# Reshaping a nanobody against a bacterial CAP domain

An arginine projects from a helix of the target, next to a phenylalanine, offering a binder positive charge and an aromatic surface side by side. The target is a CAP domain-containing protein from an Acidobacteriota bacterium, and the binder is a nanobody (VHH). All structures and outcomes here were computed, not measured.

Target sequence: MRIVSLLGLILGTFFSSNLGLPAGPPDPSAVEKAVHAKINAYRLENGLDRLRWDERLAEQARSHSRRMARREVPFGHSGFRERVRATGVKFSASAENVGENQGYDDPVAQAVEGWLNSKGHRENIEGRYNLTGVGVARTRDGTFYFTQIFMLTRPSE

Starting nanobody: QVQLVETGGGLVQPGGSLKLSCAASGSIYPIDEMGWYRQAPGKQRELVATMDSGGVTKSEDSVKGRFTISRDNAKNTVYLQMNSLKPEDTAVYYCNAWVFGTPAIEYWGQGTQVTVSS

Predicted complex (target, then binder):
């Protein structure tokens, strides 16, 4: 058992334990970035341009995922037009994917694969967009809620 | 990818009429709602009129009785008949379309200028 301690003492080490590295289920912000990376890897493999992360989209996506996790709104796209307009981004097209999962070893892979195996969700992922944001929330029982917003903006944006 | 293209804008005298048209070409989903917004210089974009696929309309009070929205669902095209035009109607008019549910998608056109001037 060396549990370890001591050093642990050292403890403090103060520092390996400070890193917030994934010793347990990943936190929502790490899951957001992992989804983004996996979507862009898919897009590049399919000859599509990478999507740029935009925090305005991510904040709206995150808010929706939190509201679904808190059961303040049903799972789905309720309020979509309000969310995308609330970003303040001028866009010619915007789309949204939502997902939920629980109990998977890799919730990111499951969410993205689930979207890619759904024609409508896959078409959003493959769409002509230049901006995106991902928002994730997790419930106490370990359910993840995912929202991804996509936008095509005009060149001055 | 769907593209909205507005036509029918231009210069018109007060009291005149224009008909705007907007086609949502390339959509693989039924368009659930189409409509028109406008933005005058220095102002925010505001609703003018919308129509859903069932023919239900909504319009801004300042245009009721003067503007009529119509739709051809088979062509994914929306029209705005604008009568009794006033200088206050001067703006860029934007087409809007969106698809409810899955997928959830909203589109905006690039806009067409309407200028009402003597």

Numbering is sequential along each chain and follows no antibody scheme. The arginine, Arg81, initially formed salt bridges with nanobody Glu33 and Glu106. The nanobody's third binding loop, CDR3, and the adjoining Trp108 paired backbone to backbone with target Ser92, Ser94 and Glu96. Each variant was built on, and compared with, the best design so far, called the template.

## Glu33→Arg/Gly101→Trp/Pro103→Ile

Glu33, in CDR1, paired with target Arg81. In CDR3, Gly101 grazed target His77, and Pro103 grazed target Gly120 and Asn124. The variant scored far below the template and could not be placed reliably. Arginine facing arginine probably caused repulsion, although the bulkier loop may also have contributed.

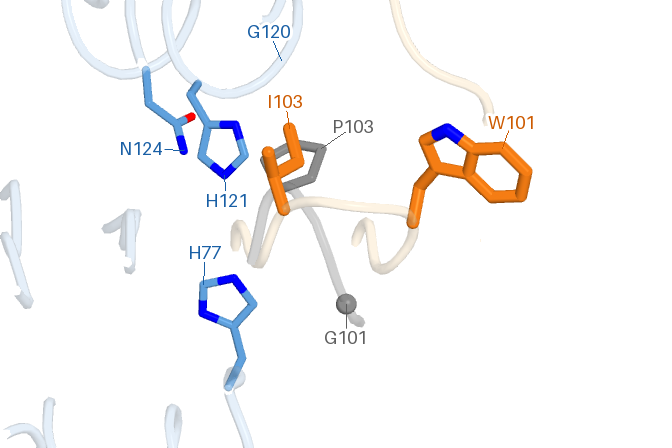
Pro103→Ile and Gly101→Trp, with old side chains gray, new ones orange, and target His77, Gly120, His121 and Asn124 blue. These views use one predicted model apiece and draw its polar contacts as dashes; the text counts only contacts that most of the models share.

## Gly101→Ser/Tyr107→His

Gly101 lay at the edge of target His77, while Tyr107, further along CDR3, rested on target Ala93. The calculation strongly disfavored the pair, and no dependable pose emerged. Glycine permits unusual backbone angles, which this loop may need.

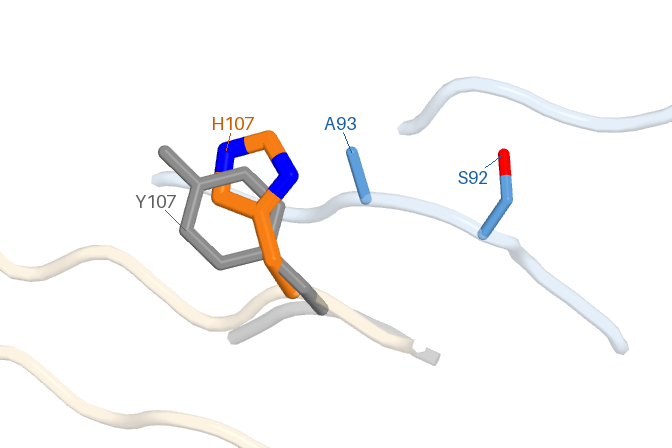
Tyr107→His beside target Ser92 and Ala93.

## Pro103→Val/Glu106→Asp

Pro103 made only glancing contacts. Glu106 lay against target Phe80 and Phe91 and formed salt bridges with Arg81 and Arg85. The predicted loss was large, leaving the binding geometry uncertain. Aspartate keeps the charge but is one carbon shorter, so it may have lacked the reach.

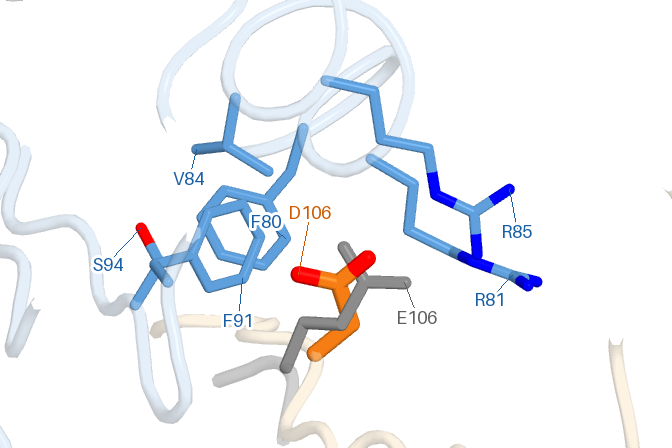
Glu106→Asp, overlaid on the template's pose, among target Phe80, Arg81, Arg85 and Phe91.

## Ile28→Val/Tyr107→Phe

Ile28 in CDR1 brushed target Glu123, and Tyr107 covered target Ala93. This variant was far inferior by the score and had no trustworthy pose. It lost only a methylene and a hydroxyl, and the contacts do not explain so large an effect.

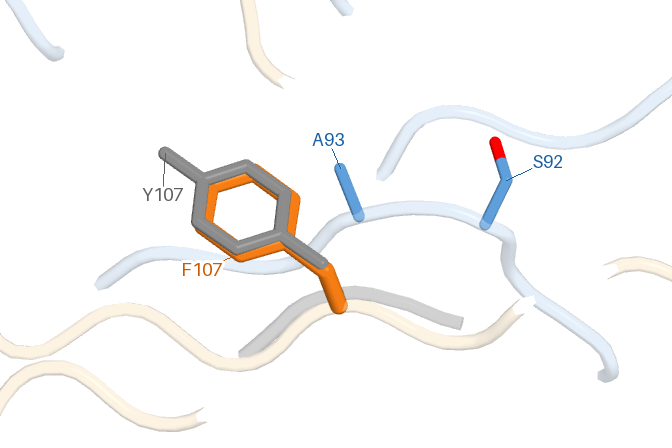
Tyr107→Phe next to target Ser92 and Ala93.

## Tyr29→Arg/Trp98→Gln/Glu106→Asp

Tyr29 in CDR1 hydrogen-bonded to target Glu123, Trp98 in CDR3 leaned on target Phe80 and Arg81, and Glu106 bridged target Arg81 and Arg85. The replacements were expected to reduce affinity greatly. The complex was poorly defined, but losing an aromatic ring while shortening the acid plausibly weakened the hold on the arginine-bearing helix.

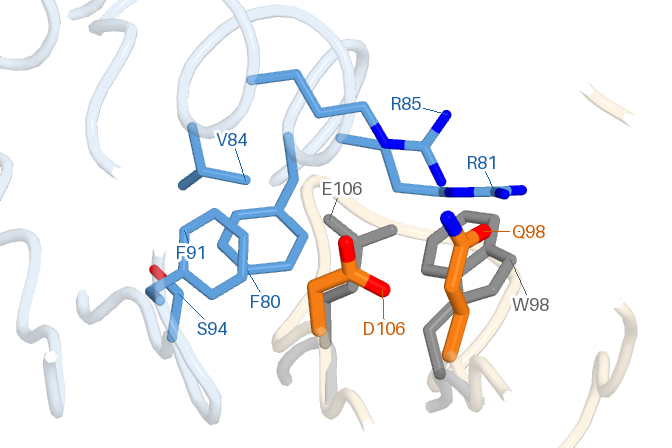
Glu106→Asp and Trp98→Gln, superimposed on the template's pose, with target Phe80, Arg81, Arg85 and Phe91.

## Asn96→Gly/Ile105→Leu/Tyr107→Arg

Asn96, at the base of CDR3, skimmed target Arg81 and Arg85, while Ile105 and Tyr107 sat on target Ala95 and Ala93. The variant scored below the template.

Leu105 and Arg107 kept the alanine contacts, and Arg107 added hydrogen bonds to target Tyr129 and the Ser94 backbone. CDR1 also gained packing. However, nanobody Tyr29 and Tyr37 lost hydrogen bonds to target Glu123 and Arg85, and Trp98 left target Phe80. Gly96, which had no stable contact, may have loosened the loop's base.

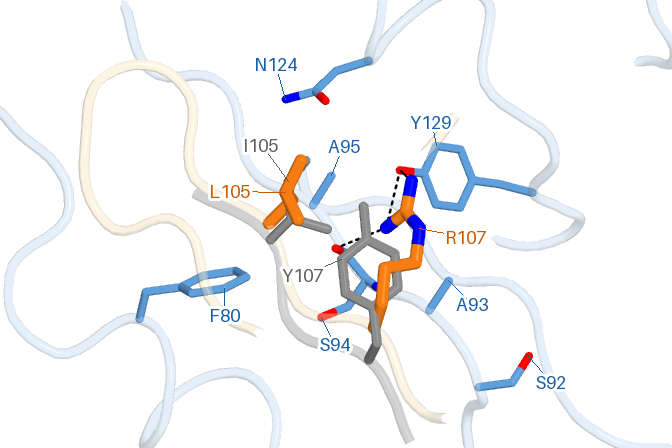
Tyr107→Arg and Ile105→Leu near target Ala93, Ser94, Ala95 and Tyr129.

## Tyr29→Ile/Gly101→Leu/Ala104→Gly

Tyr29 bonded to target Glu123, and Gly101 just reached target His77. Ala104 nestled against target His77 and Phe80 while pairing with the Glu96 backbone. A large predicted loss followed, with no reliable placement. Removing alanine's methyl may have cost both packing and backbone rigidity, though its effect was not isolated.

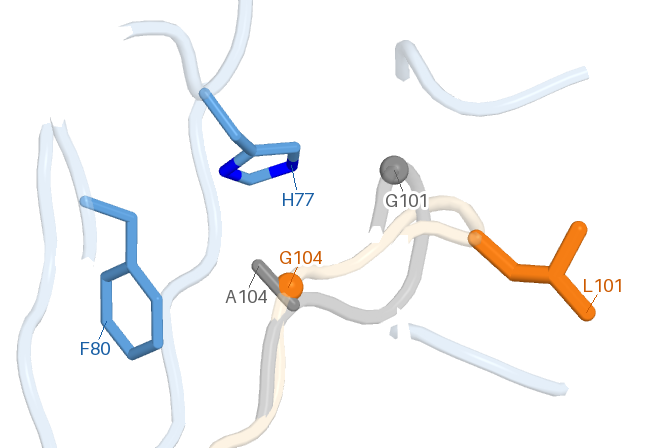
Ala104→Gly and Gly101→Leu beside target His77 and Phe80.

## Thr102→Val/Pro103→Ala/Ile105→Ser

In CDR3, Thr102 touched target His121, Pro103 grazed target Gly120 and Asn124, and Ile105 met target Ala95. The calculation favored this variant, which became the template.

Val102 kept its packing and formed backbone hydrogen bonds to target His77 and His121. Ala103 settled against target Gly120 and His121, and Ser105 stayed on target Ala95. Removing proline's ring may have let the loop seat more closely, outweighing hydrogen bonds lost by nanobody Tyr29 and Tyr37, but the three replacements share the credit.

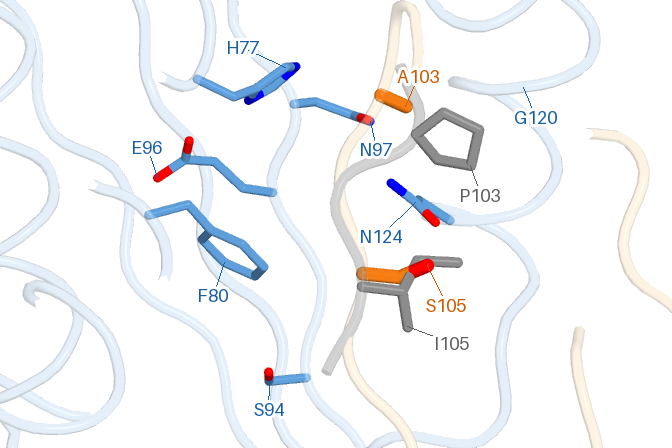
Ile105→Ser and Pro103→Ala with target His77, Phe80, Glu96, Gly120 and Asn124.

## Val102→Thr/Ala103→Gly

Both nanobody residues lay against target His121, and Ala103 also met target Gly120. The variant scored about level with the template, which was retained. Thr102 preserved the backbone bonds to target His77 and His121, while Gly103 made only faint contacts. Those bonds may therefore matter more than side-chain packing here.

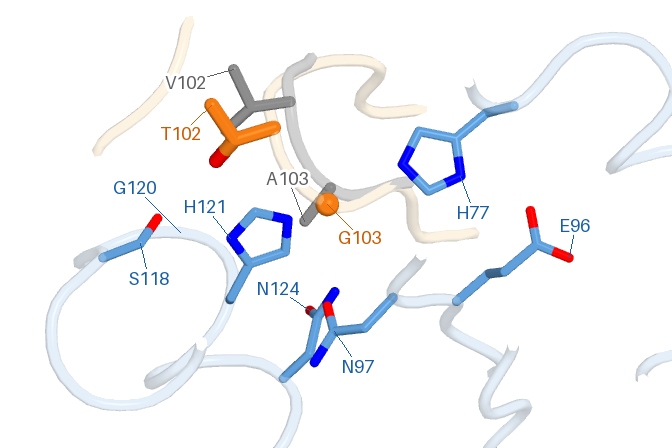
Ala103→Gly and Val102→Thr near target His77, Gly120, His121 and Asn124.

## Val102→Thr/Ala104→Gly/Glu106→Leu

Val102 contacted target His77 and His121, Ala104 rested on target His77 and Phe80, and Glu106 engaged target Arg85 and Phe91. The combination was strongly disfavored by the calculation, and its pose was unresolved. Because Thr102 had just been tolerated, the lost methyl or lost charge was the likelier cause.

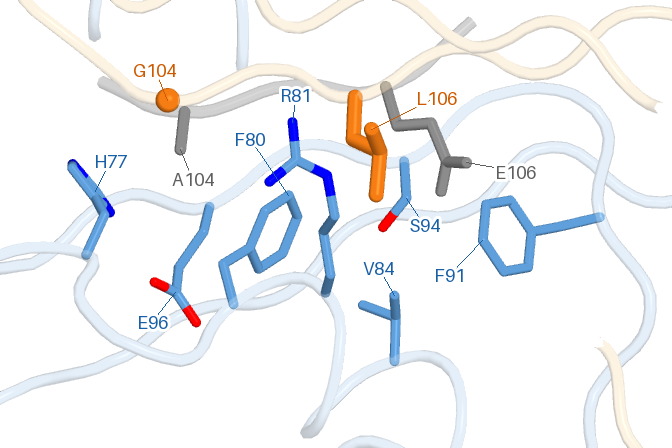
Glu106→Leu and Ala104→Gly among target His77, Phe80, Arg81 and Phe91.

## Trp98→Glu/Glu106→Ser

Trp98 covered target Phe80 and Arg81, and Glu106 reached target Arg85 and Phe91. This variant was inferior by the score. Glu98 gained a salt bridge to target Arg81, while Ser106 kept only the backbone bond to target Ser94. The new charge pair apparently could not repay the lost packing and salt bridge.

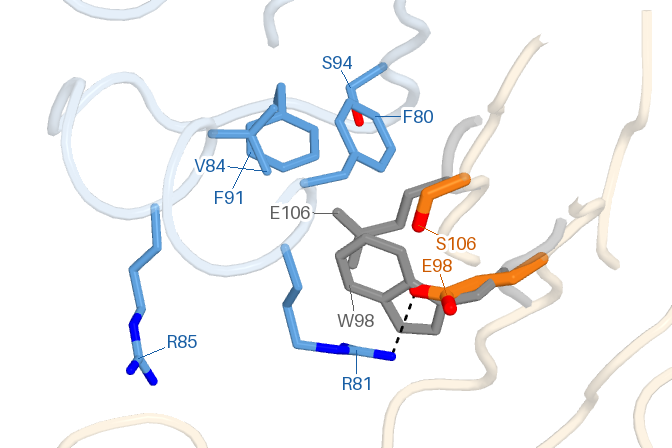
Glu106→Ser and Trp98→Glu facing target Phe80, Arg81, Arg85 and Phe91.

## Ile28→Ser/Tyr29→Phe

In the template, Ile28 lay against target Lys119 and Glu123, and Tyr29 against target Gly120. The pair gave a predicted gain and was carried forward. Ser28 hydrogen-bonded to target Glu123, while Phe29 spanned target Lys119 and Gly120. A hydroxyl probably suited the carboxylate better than a hydrocarbon did, with the ring taking over the lysine contact.

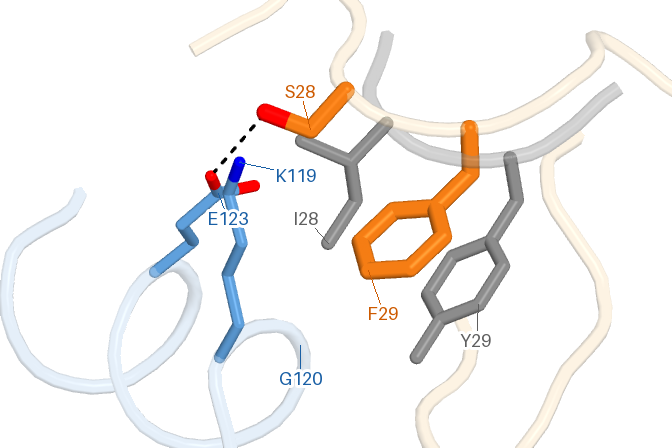
Tyr29→Phe and Ile28→Ser beside target Lys119, Gly120 and Glu123.

## Trp98→Phe/Val99→Ile

Trp98 still rested on target Phe80 and Arg81, whereas its neighbor Val99 had no lasting target contact. The replacements were expected to enhance affinity, and both entered the template. Phe98 kept the same partners, and Ile99 gained none. The contacts leave the gain unexplained, though a better ring fit or firmer loop is possible.

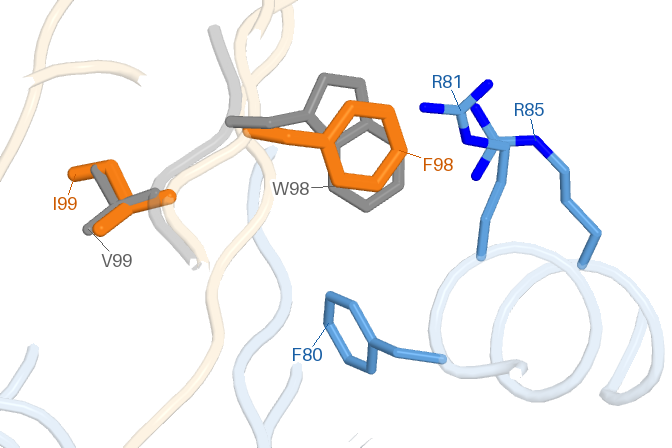
Trp98→Phe and Val99→Ile with target Phe80, Arg81 and Arg85.

## Phe29→Tyr/Tyr107→Thr

Phe29 lay across target Lys119 and Gly120, and Tyr107 on target Ala93. The score was essentially unchanged, so the template stayed. Tyr29 traded the lysine contact for a hydrogen bond to the target's Gly120 backbone, while Thr107 only skimmed target Ser92 and Ala93. Either both changes mattered little or they offset each other.

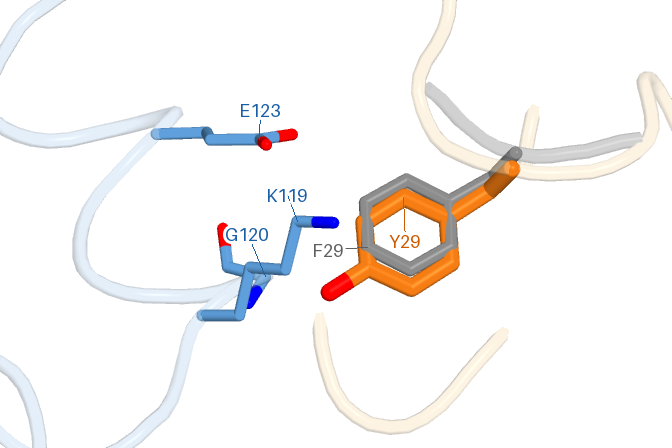
Phe29→Tyr near target Lys119, Gly120 and Glu123.

## Phe29→Tyr/Glu33→Leu/Asn96→Ile

Phe29 touched target Lys119 and Gly120, Glu33 paired with target Arg81, and Asn96 brushed target Arg85. The variant scored far below the template. Tyr29 again bonded to target Gly120, but Leu33 and Ile96 scarcely reached target Arg81. The missing salt bridge was a likely cause, despite a new hydrogen bond from nanobody Tyr37 to that arginine. Replacing Asn96 may also have hurt.

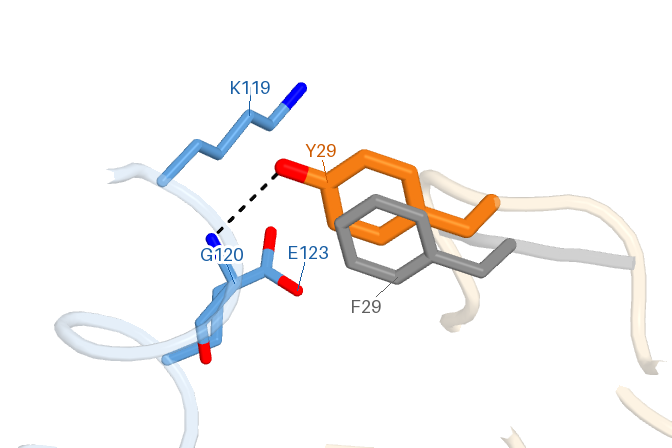
Phe29→Tyr alongside target Lys119, Gly120 and Glu123.

## Asn96→Thr/Ser105→Phe

Asn96 lightly touched target Arg85, and Ser105 sat on target Ala95. The predicted loss was large. Thr96 made no consistent contact. Phe105 packed against target Ala95 and Asn124, but nanobody Ala104 lost its backbone hydrogen bond to that asparagine. The bulky ring may have disturbed the loop's seating, even though contacts were added elsewhere.

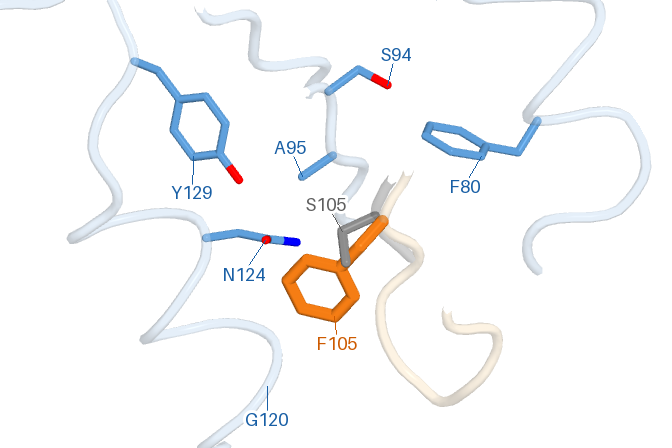
Ser105→Phe among target Phe80, Ala95, Asn124 and Tyr129.

## What this target wants from a binder

The best design combined Ile28→Ser/Tyr29→Phe/Trp98→Phe/Val99→Ile/Thr102→Val/Pro103→Ala/Ile105→Ser. It scored far above the starting nanobody, and its interface was predicted with confidence.

Final nanobody: QVQLVETGGGLVQPGGSLKLSCAASGSSFPIDEMGWYRQAPGKQRELVATMDSGGVTKSEDSVKGRFTISRDNAKNTVYLQMNSLKPEDTAVYYCNAFIFGVAASEYWGQGTQVTVSS

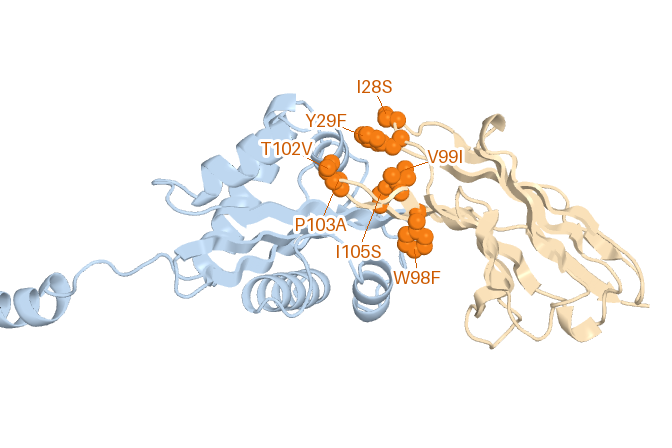
The whole final complex, with the target pale blue, the nanobody pale orange and side chains that differ from the start as orange spheres.

The predictions favor an interface built on backbone bonds: nanobody positions 104, 106 and 108 pair with target Glu96, Ser94 and Ser92, while position 102 bonds to target His77 and His121. Compact side chains suit nanobody positions 103 to 105.

Around this core, they favor glutamates at 33 and 106 facing target Arg81 and Arg85, and phenylalanine at 98 against target Phe80 and Arg81. In CDR1, they prefer a small hydrogen-bond donor at 28 for target Glu123 and an aromatic ring at 29 over target Gly120.

The predictions argue against removing either acid, shortening Glu106, replacing Asn96 or Gly101, trimming Ala104 to glycine, or placing a large ring at 105. Each of these was tried only alongside other replacements, so its individual cost remains an inference.